The surface this binder covers is a stretch of β-strands, bordered by helices and loops, on a winged helix DNA-binding domain-containing protein from Actinomycetes. It exposes aromatic rings among charged side chains. The binder is a 123-residue nanobody.

Target sequence: MSDLDPIIHPLNRFKICATLNAFGATQGGEVNREMKFAMLRDRTELSDATLSKQLGALEQAGYVTRFREYGTSRAKDSVWVALTEQGKIAFDGHLAALKALAEG

Starting nanobody: QVQLQESGGGLVQPGGSLRLSCAASGFIFSVFAMYWVRQAPEKGLEWVSTIRSNGRKTYYKDSVKGRFTVSRDNAKNTLYLQMNSLKPEDAAQYYCAKEDFSYTGDDPRSYSRGQGTQVTVSS

Structure prediction before any mutation:
Amino acid sequence: MSDLDPIIHPLNRFKICATLNAFGATQGGEVNREMKFAMLRDRTELSDATLSKQLGALEQAGYVTRFREYGTSRAKDSVWVALTEQGKIAFDGHLAALKALAEG
Amino acid sequence: QVQLQESGGGLVQPGGSLRLSCAASGFIFSVFAMYWVRQAPEKGLEWVSTIRSNGRKTYYKDSVKGRFTVSRDNAKNTLYLQMNSLKPEDAAQYYCAKEDFSYTGDDPRSYSRGQGTQVTVSS
């Protein structure tokens, strides 16, 4: 039985991981899909500052990766986000632990 | 603490080759995209190349495509830049860089970078 993941358990980080997972933004899959920061922000309904801070915590745990695609100016840059392979595994385990608690 | 240390620069003739290395510590190297940037005298930082965290995709400034190859070894926490067919315009201080995704109101393209390594191209 997987235990709850203390990095993913806070609601904002759970929402981020769940959104990335539902979109298929994970590394190591057959298709390497990523989600734009702006889309992730809109779907999680977080501010830019909150989203960036929470992604930083997930990066420190090794659960997400970000990269900046440089445009012709700073305003044209895109930031892309995905779960790492480790993050996908951790999220799946966390979700299983939540399901077990809800069924008990 | 993020630490990045570039090496492998030097003096070469036009058409020559150099291989740059960057040793990384203080962060989980394998989850970060890494960058090579360069700075010539009296110029700002210029992006040269990007490699994604898993090494599967690479990106290059147009002027270096076909001549430069970025790579990484995540087991050794090391980033590389193979530079072939060097031109005088490639002469610069080269930095390996990790993007800091900060929303502090300062420059949102903030970098953690090392001291750099000098590449000089002269006949």
């Amino acid at each position: 039985m997987s235990d709850l993941d203390p990095i993913i358990h806070p609601l904002n980080r759970f929402k981020i991981c769940a959104t990335l997972n539902a979109f298929g933004a994970t590394q190591g899959g057959e298709v390497n899909r990523e989600m734009k920061f702006a889309m992730l922000r809109d779907r999680t309904e977080l501010s830019d500052a909150t989203l960036s801070k929470q992604l930083g915590a997930l990066e420190q745990a090794g659960y997400v990766t970000r990269f900046r695609e440089y445009g012709t100016s700073r305003a044209k840059d895109s930031v892309w986000v995905a779960l790492t392979e480790q993050g996908k595994i951790a999220f799946d385990g966390h979700l299983a632990a939540l399901k077990a608690l809800a069924e008990g | 603490q993020v630490q990045l240390q570039e090496s492998g620069g030097g003096l070469v003739q036009p058409g020559g080759s150099l291989r740059l290395s960057c040793a990384a510590s203080g962060f989980i190297f394998s989850v970060f995209a890494m960058y090579w940037v360069r700075q010539a005298p009296e110029k700002g930082l210029e992006w040269v190349s990007t490699i994604r965290s898993n090494g599967r995709k690479t990106y290059y400034k147009d002027s270096v495509k076909g001549r430069f190859t970025v790579s990484r070894d995540n087991a050794k926490n090391t980033l590389y830049l193979q530079m072939n067919s060097l031109k005088p315009e490639d002469a610069a201080q080269y930095y390996c860089a990790k993007e800091d995704f900060s929303y502090t109101g300062d420059d949102p393209r903030s970098y953690s970078r090392g001291q750099g390594t000098q590449v000089t191209v002269s006949s």

Every effect reported here rests on a computer model's assessment of the interface, so structures and outcomes alike are computed, not measured. Each mutant is built on the template, the best design so far. Numbering is sequential along each chain and follows no antibody scheme. Mutated residues always belong to the binder, and the residues they touch belong to the target.

## Mutant 1

Problem: R109 in CDR3 lies against target R68, Y70 and the like-charged R74, and forms a salt bridge with D77. Is R109→D worth keeping?

Solution: Not especially; predicted binding barely changes, and the template stays. D109 has no steady partner, while the backbone of binder S102 gains a hydrogen bond to S52. Relief from repulsion may offset the lost contacts.

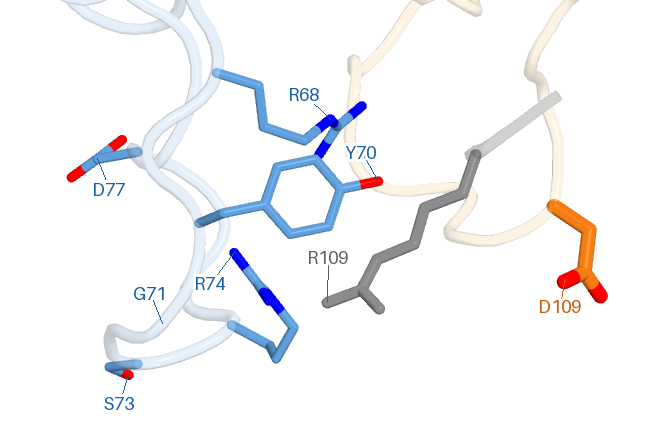
R109→D, with the old side chain gray, the new one orange, and target R68, Y70, R74 and D77 blue. In every panel, a dashed line is a polar contact in that particular model; a bond that most other predictions lack is treated as absent in the text.

## Mutant 2

Problem: R52 in CDR2 pairs with target E34 and rests on F67. After R52→K, does the nanobody bind more or less avidly?

Solution: More avidly, the model suggests, and this becomes the template. Lysine keeps both interactions, while binder F101 loses its packing against R68, and binder Y103 against S52. These contacts do not explain the gain.

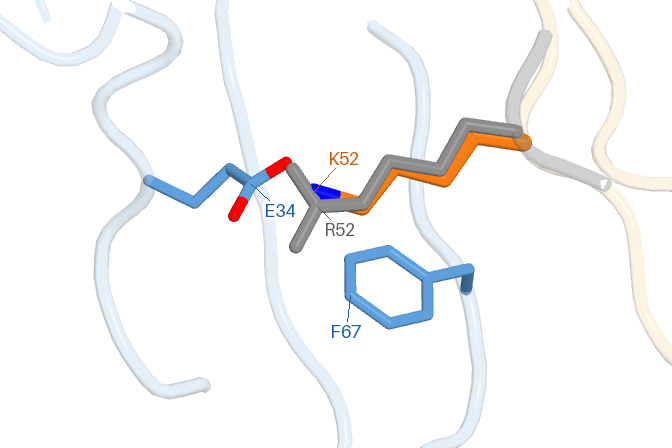
R52→K beside target E34 and F67.

## Mutant 3

Problem: V31 in CDR1 touches target G62 and T84, and its backbone hydrogen-bonds to T65. Would V31→T tighten or loosen the grip?

Solution: Loosen it, by prediction, so valine stays. Threonine keeps the backbone bond and G62 but trades T84 for E59. It resembles valine with a hydroxyl replacing a methyl, so this spot may prefer a nonpolar group.

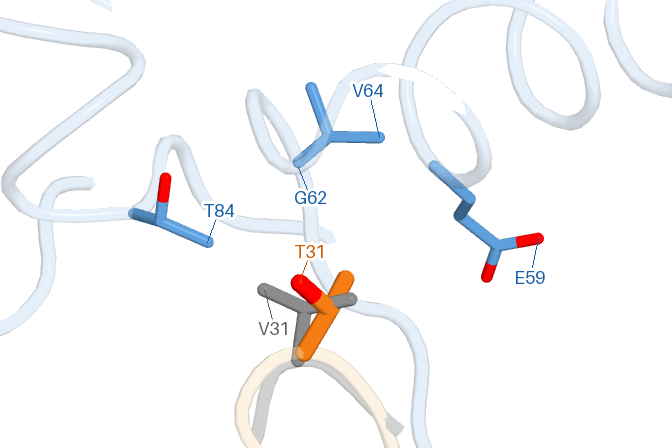
V31→T with target E59, G62, V64 and T84.

## Mutant 4

Problem: In CDR3, F101 leans on target R66 and makes a backbone hydrogen bond to S52, while P108 grazes R68. Say whether F101→W with P108→E hurts or helps.

Solution: The pair helps predicted binding and enters the template. W101 spreads over R66, F67, R68 and V79, and the E108 backbone hydrogen-bonds to R68. The larger ring plausibly covers the strands better, though neither mutation is tested alone.

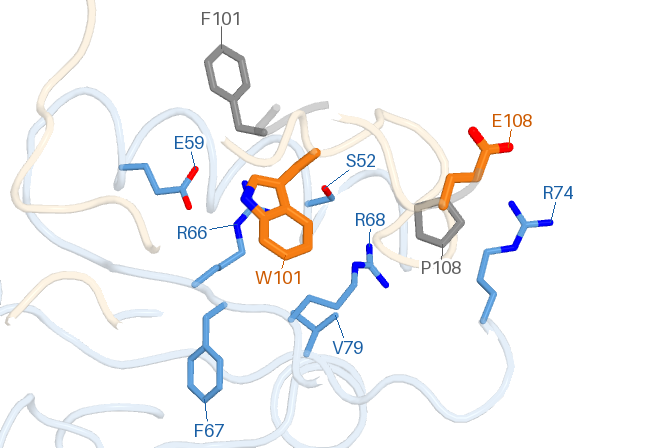
F101→W and P108→E with target R66, F67, R68, R74 and V79.

## Mutant 5

Problem: In CDR3, Y103 only brushes target A49 and K53, and T104 brushes D48. Would a mutant with Y103→G and T104→G beat the template?

Solution: Probably not; they are predicted to be even, and the template stands. G103 has no steady contact, G104 skims D48, A49 and S52, and binder Y111 settles against Y70. The removed side chains apparently contribute little.

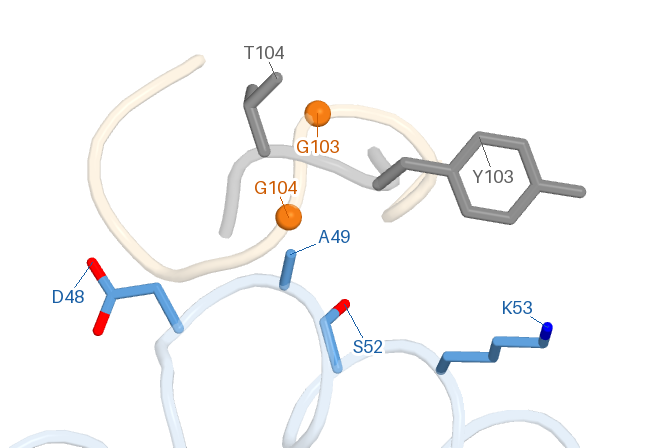
Y103→G and T104→G near target D48, A49, S52 and K53.

## Mutant 6

Problem: Y103 still sits at the fringe of target A49 and K53. Is Y103→L worth adopting?

Solution: Not especially; computed binding hardly moves, so tyrosine remains. Leucine finds no lasting partner, again suggesting that this side chain does little at the interface.

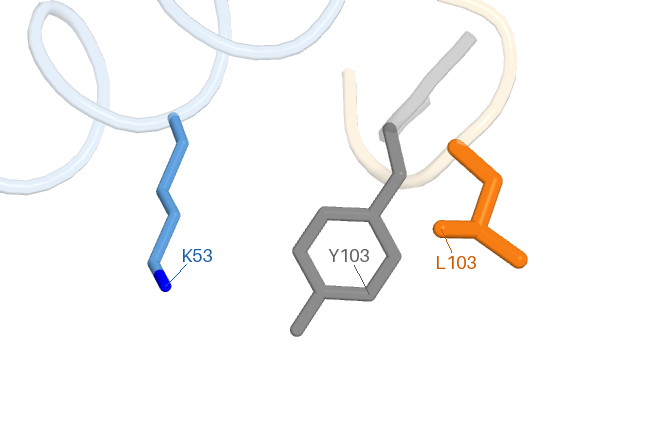
Y103→L near target K53.

## Mutant 7

Problem: I28 in CDR1 lightly touches target E59, Q60, A61 and G62. After I28→P, is binding more or less avid?

Solution: Apparently neither in the model, and I28 stays. Proline rests against Q60. This edge of the interface seems to tolerate a rigid ring without rewarding it.

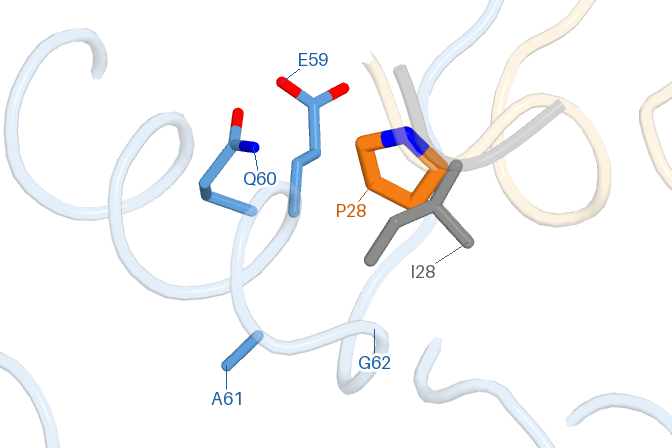
I28→P with target E59, Q60, A61 and G62.

## Mutant 8

Problem: W101 covers target R66, F67, R68 and V79, the E108 backbone bonds to R68, and Y111 in CDR3 hydrogen-bonds to Y70. Would W101→F, E108→W and Y111→W together tighten or loosen the grip?

Solution: Loosen it greatly, by prediction, and none is kept. The model cannot place the binder reliably, so there are no new contacts to read, and no single mutation can be blamed.

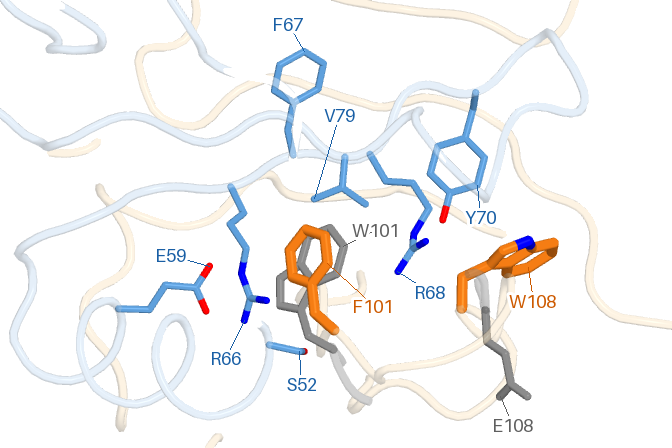
W101→F and E108→W with target R66, F67, R68, Y70 and V79.

## Mutant 9

Problem: R109 still lies along target R68, Y70 and R74 and pairs with D77. Say whether R109→D hurts or helps now that the template carries K52, W101 and E108.

Solution: It hurts predicted binding and is dropped. Aspartate forms a salt bridge with R68 but gives up the packing and the link to D77. The same mutation is neutral in mutant 1, so context matters; perhaps an acid fits less well beside binder E108.

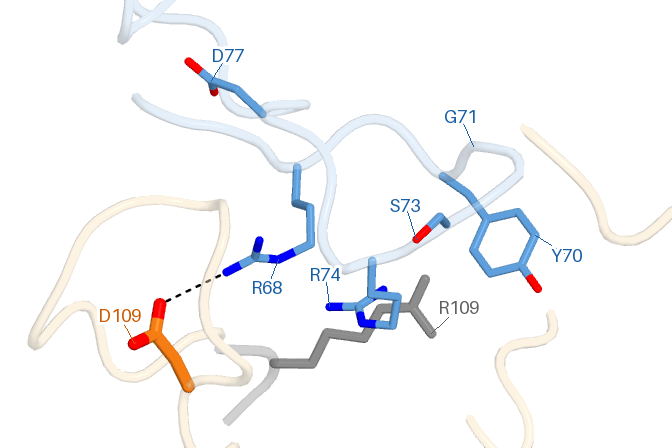
R109→D with target R68, Y70, R74 and D77.

## Mutant 10

Problem: W101 lies across target R66, F67, R68 and V79. If W101→Q were built, would it beat the template?

Solution: Probably not; it is predicted to fall short, so tryptophan stays. Glutamine only skims S52, R66 and R68, while binder Y103 moves against R68 and V79. A slim polar side chain probably cannot replace a broad ring against arginines and nonpolar groups.

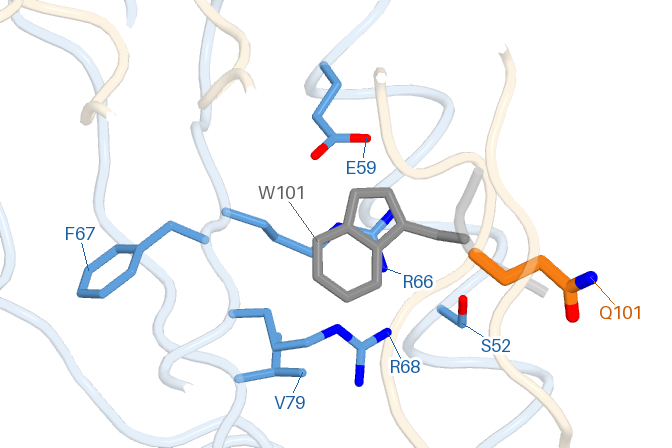
W101→Q with target S52, R66, F67, R68 and V79.

## Mutant 11

Problem: Y103 grazes target A49 and K53, T104 grazes D48, and R109 contacts R68, Y70, R74 and D77. Are Y103→G, T104→G and R109→P worth keeping together?

Solution: Yes, predicted binding improves greatly, giving a new template. P109 sits on R68 and Y70, and G104 skims F37, D48 and V79. The backbones of binder G103 and G105 hydrogen-bond to S52 and R68 respectively, and binder Y59 reaches E69.

The glycines alone are neutral on the same template in mutant 5, so proline makes the difference, although it may need them. Plausibly it braces the loop while the flexible glycines let the backbone approach the target.

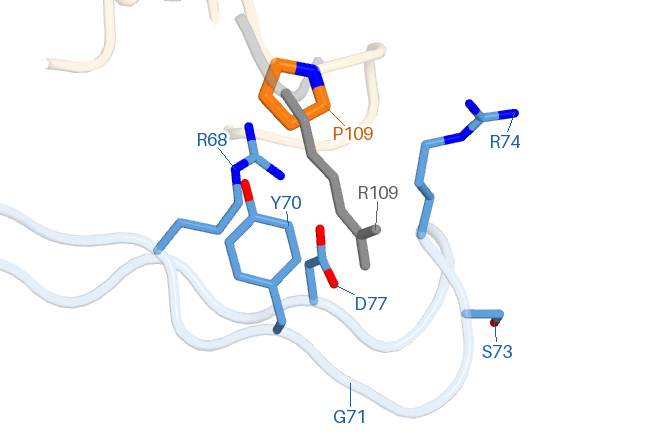
R109→P with target R68, Y70, R74 and D77.

## Mutant 12

Problem: E108 now rests against target R74 in a salt bridge. After E108→R, does the nanobody bind more or less avidly?

Solution: Far less avidly, the model indicates, so E108 stays. Arginine still touches R74, but sets one positive charge beside another. The backbone bond to R68 also passes from binder G105 to D107. Exchanging attraction for repulsion is the likely cause.

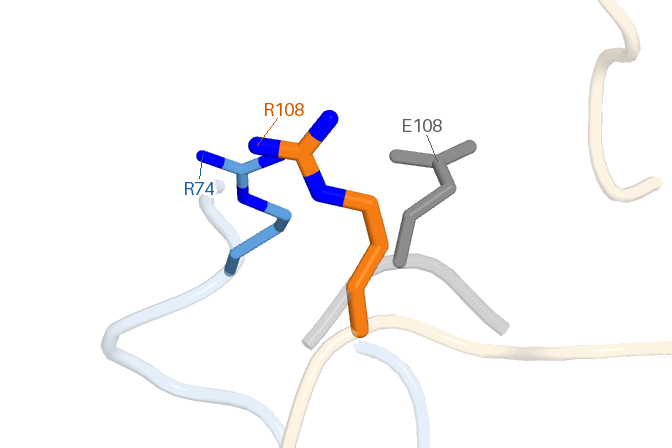
E108→R beside target R74.

## Mutant 13

Problem: Y59 in CDR2 rests on target F67 and E69, G104 skims F37, D48 and V79, and the G105 backbone bonds to R68. Would Y59→H, G104→Y and G105→M tighten or loosen the grip?

Solution: Loosen it sharply in the prediction, and the template is unchanged. H59 hardly reaches F67 and E69, Y104 has no steady partner, and M105 touches D48 instead of bonding to R68. Bulk may disturb the glycine-rich turn, but the weaker packing at position 59 could also matter.

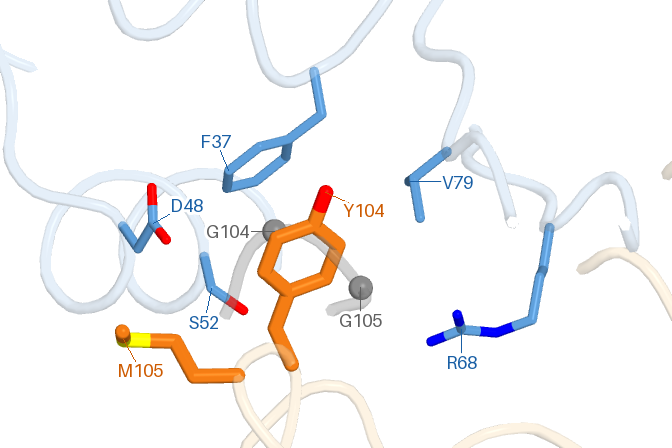
G104→Y and G105→M, with the old binder laid onto the new pose, near target F37, D48, S52, R68 and V79.

## Mutant 14

Problem: F32 in CDR1 leans on target E59, and R56 in CDR2 just reaches N32. Say whether F32→Y with R56→G hurts or helps.

Solution: Neither, as computed, and the pair is set aside. Y32 keeps the contact with E59, while G56 holds none. The added hydroxyl and the lost arginine both seem unimportant, unless their effects cancel.

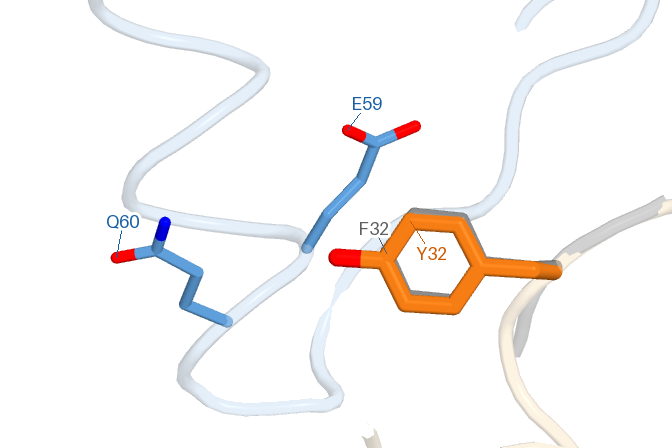
F32→Y near target E59 and Q60.

## Mutant 15

Problem: Y35 in CDR1 hydrogen-bonds to the backbone of target R68 and packs against R68 and Y70. Would Y35→L beat the template?

Solution: Probably not; predicted binding is level, and Y35 stays. Leucine keeps only Y70, while binder P109 shifts from Y70 to R74. The hydrogen bond appears dispensable when a hydrophobic side chain remains.

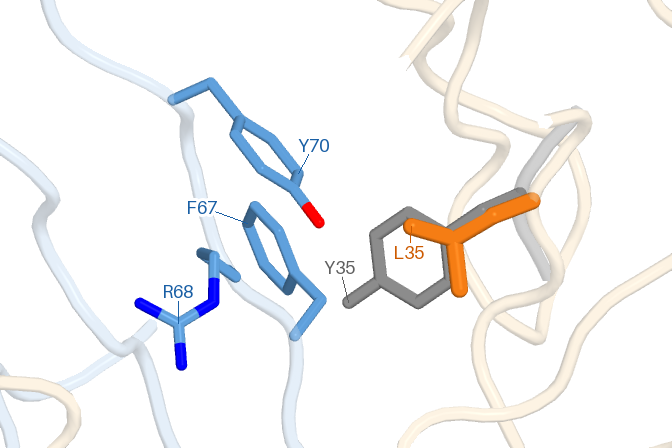
Y35→L with target F67, R68 and Y70.

## Mutant 16

Problem: Y111 hydrogen-bonds to target Y70. Would Y111→S be worth keeping?

Solution: No, predicted binding declines steeply. Serine has a hydroxyl too, but makes no steady contact and is probably too short. Binder Y35, Y59 and P109 also lose packing against R68, E69 and Y70 respectively, suggesting that the tyrosine supports the wider interface.

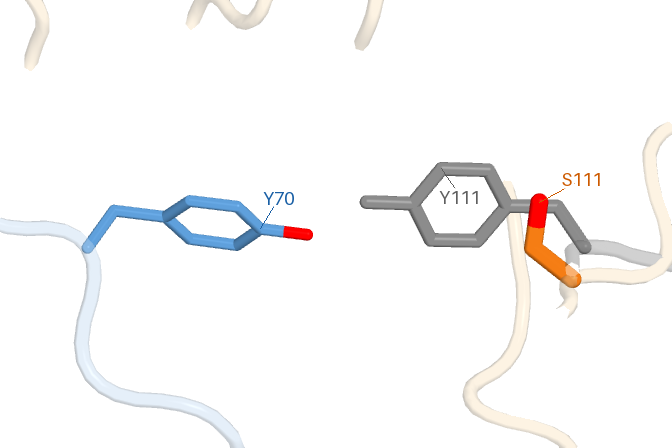
Y111→S near target Y70.

## Mutant 17

Problem: Y35 engages target R68 and Y70, and W101 covers R66, F67, R68 and V79. After Y35→E and W101→R, is binding more or less avid?

Solution: Far less avid, by prediction, and both are discarded. No reliable arrangement of the complex emerges. Placing charges in aromatic positions, especially an arginine facing target arginines, is a plausible cause, but the effects cannot be separated.

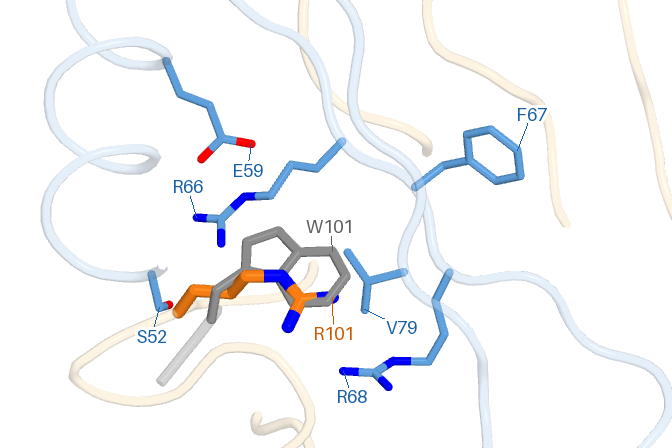
W101→R with target R66, F67, R68 and V79.

## Mutant 18

Problem: P109 sits on target R68 and Y70. Would P109→W tighten or loosen the grip?

Solution: Loosen it greatly, the model predicts, so proline stays. Tryptophan touches R68, Y70 and R74, and binder E99 gains packing against R68. However, binder Y35, N54 and Y59 lose packing against R68, Q27 and E69 respectively. Extra bulk, or the loss of proline's rigidity, may unsettle the other loops.

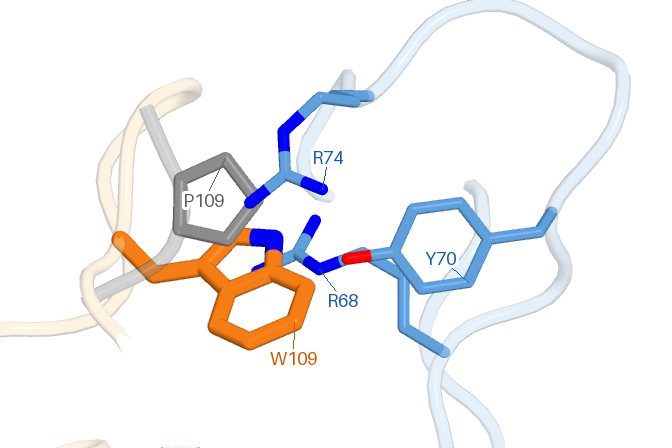
P109→W with target R68, Y70 and R74.

## Mutant 19

Problem: S53 in CDR2 hydrogen-bonds to target Q27 and T65. Say whether S53→N hurts or helps.

Solution: It helps predicted binding and joins the template. Asparagine keeps the bond to Q27 and now packs against T65, while binder N54 loses its packing with Q27. The longer side chain may fill the space better, though the contacts offer no clear explanation.

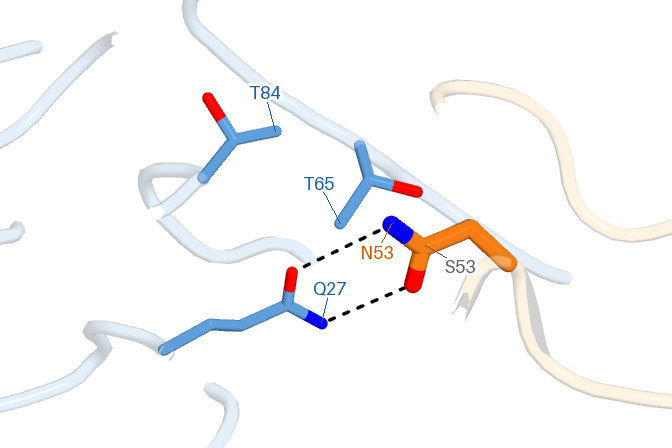
S53→N with target Q27, T65 and T84.

## What the predictions favor

Mutant 19 is the best design overall, with a confidently modelled interface and far better predicted binding than the start. It carries R52→K, S53→N, F101→W, Y103→G, T104→G, P108→E and R109→P.

Final sequence: QVQLQESGGGLVQPGGSLRLSCAASGFIFSVFAMYWVRQAPEKGLEWVSTIKNNGRKTYYKDSVKGRFTVSRDNAKNTLYLQMNSLKPEDAAQYYCAKEDWSGGGDDEPSYSRGQGTQVTVSS

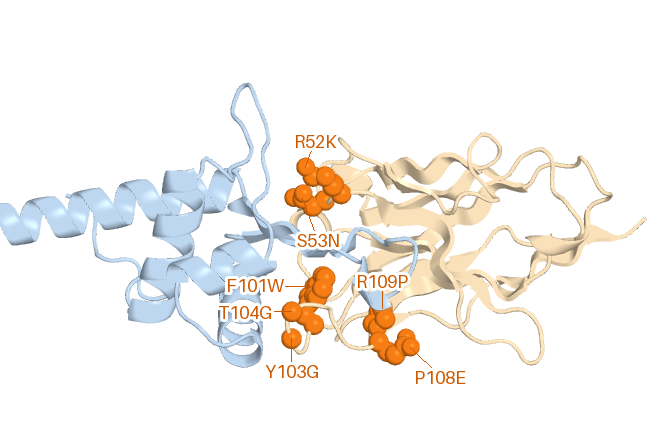
The final complex, with the target pale blue, the binder pale orange, and side chains that differ from the start as orange spheres.

The predictions favor a binder that covers the target from T65 to Y70, with CDR3 doing much of the work. That means a broad aromatic ring at binder position 101, a tyrosine at 111 to reach target Y70, and an acid at 108 facing target R74. Proline at 109 is favored together with glycines at 103 to 105, a stretch whose backbone bonds to target S52 and R68.

Outside CDR3, the model prefers valine at binder position 31, lysine at 52 opposite target E34, and asparagine at 53 beside target Q27. Binder positions 28, 32 and 56 tolerate the changes tried, and 35 accepts leucine. The predictions argue against a positive charge at 108, tryptophan at 109, a short side chain at 111 and polar replacements at 31 or 101. Less certainly, they also argue against bulk at 104 and 105.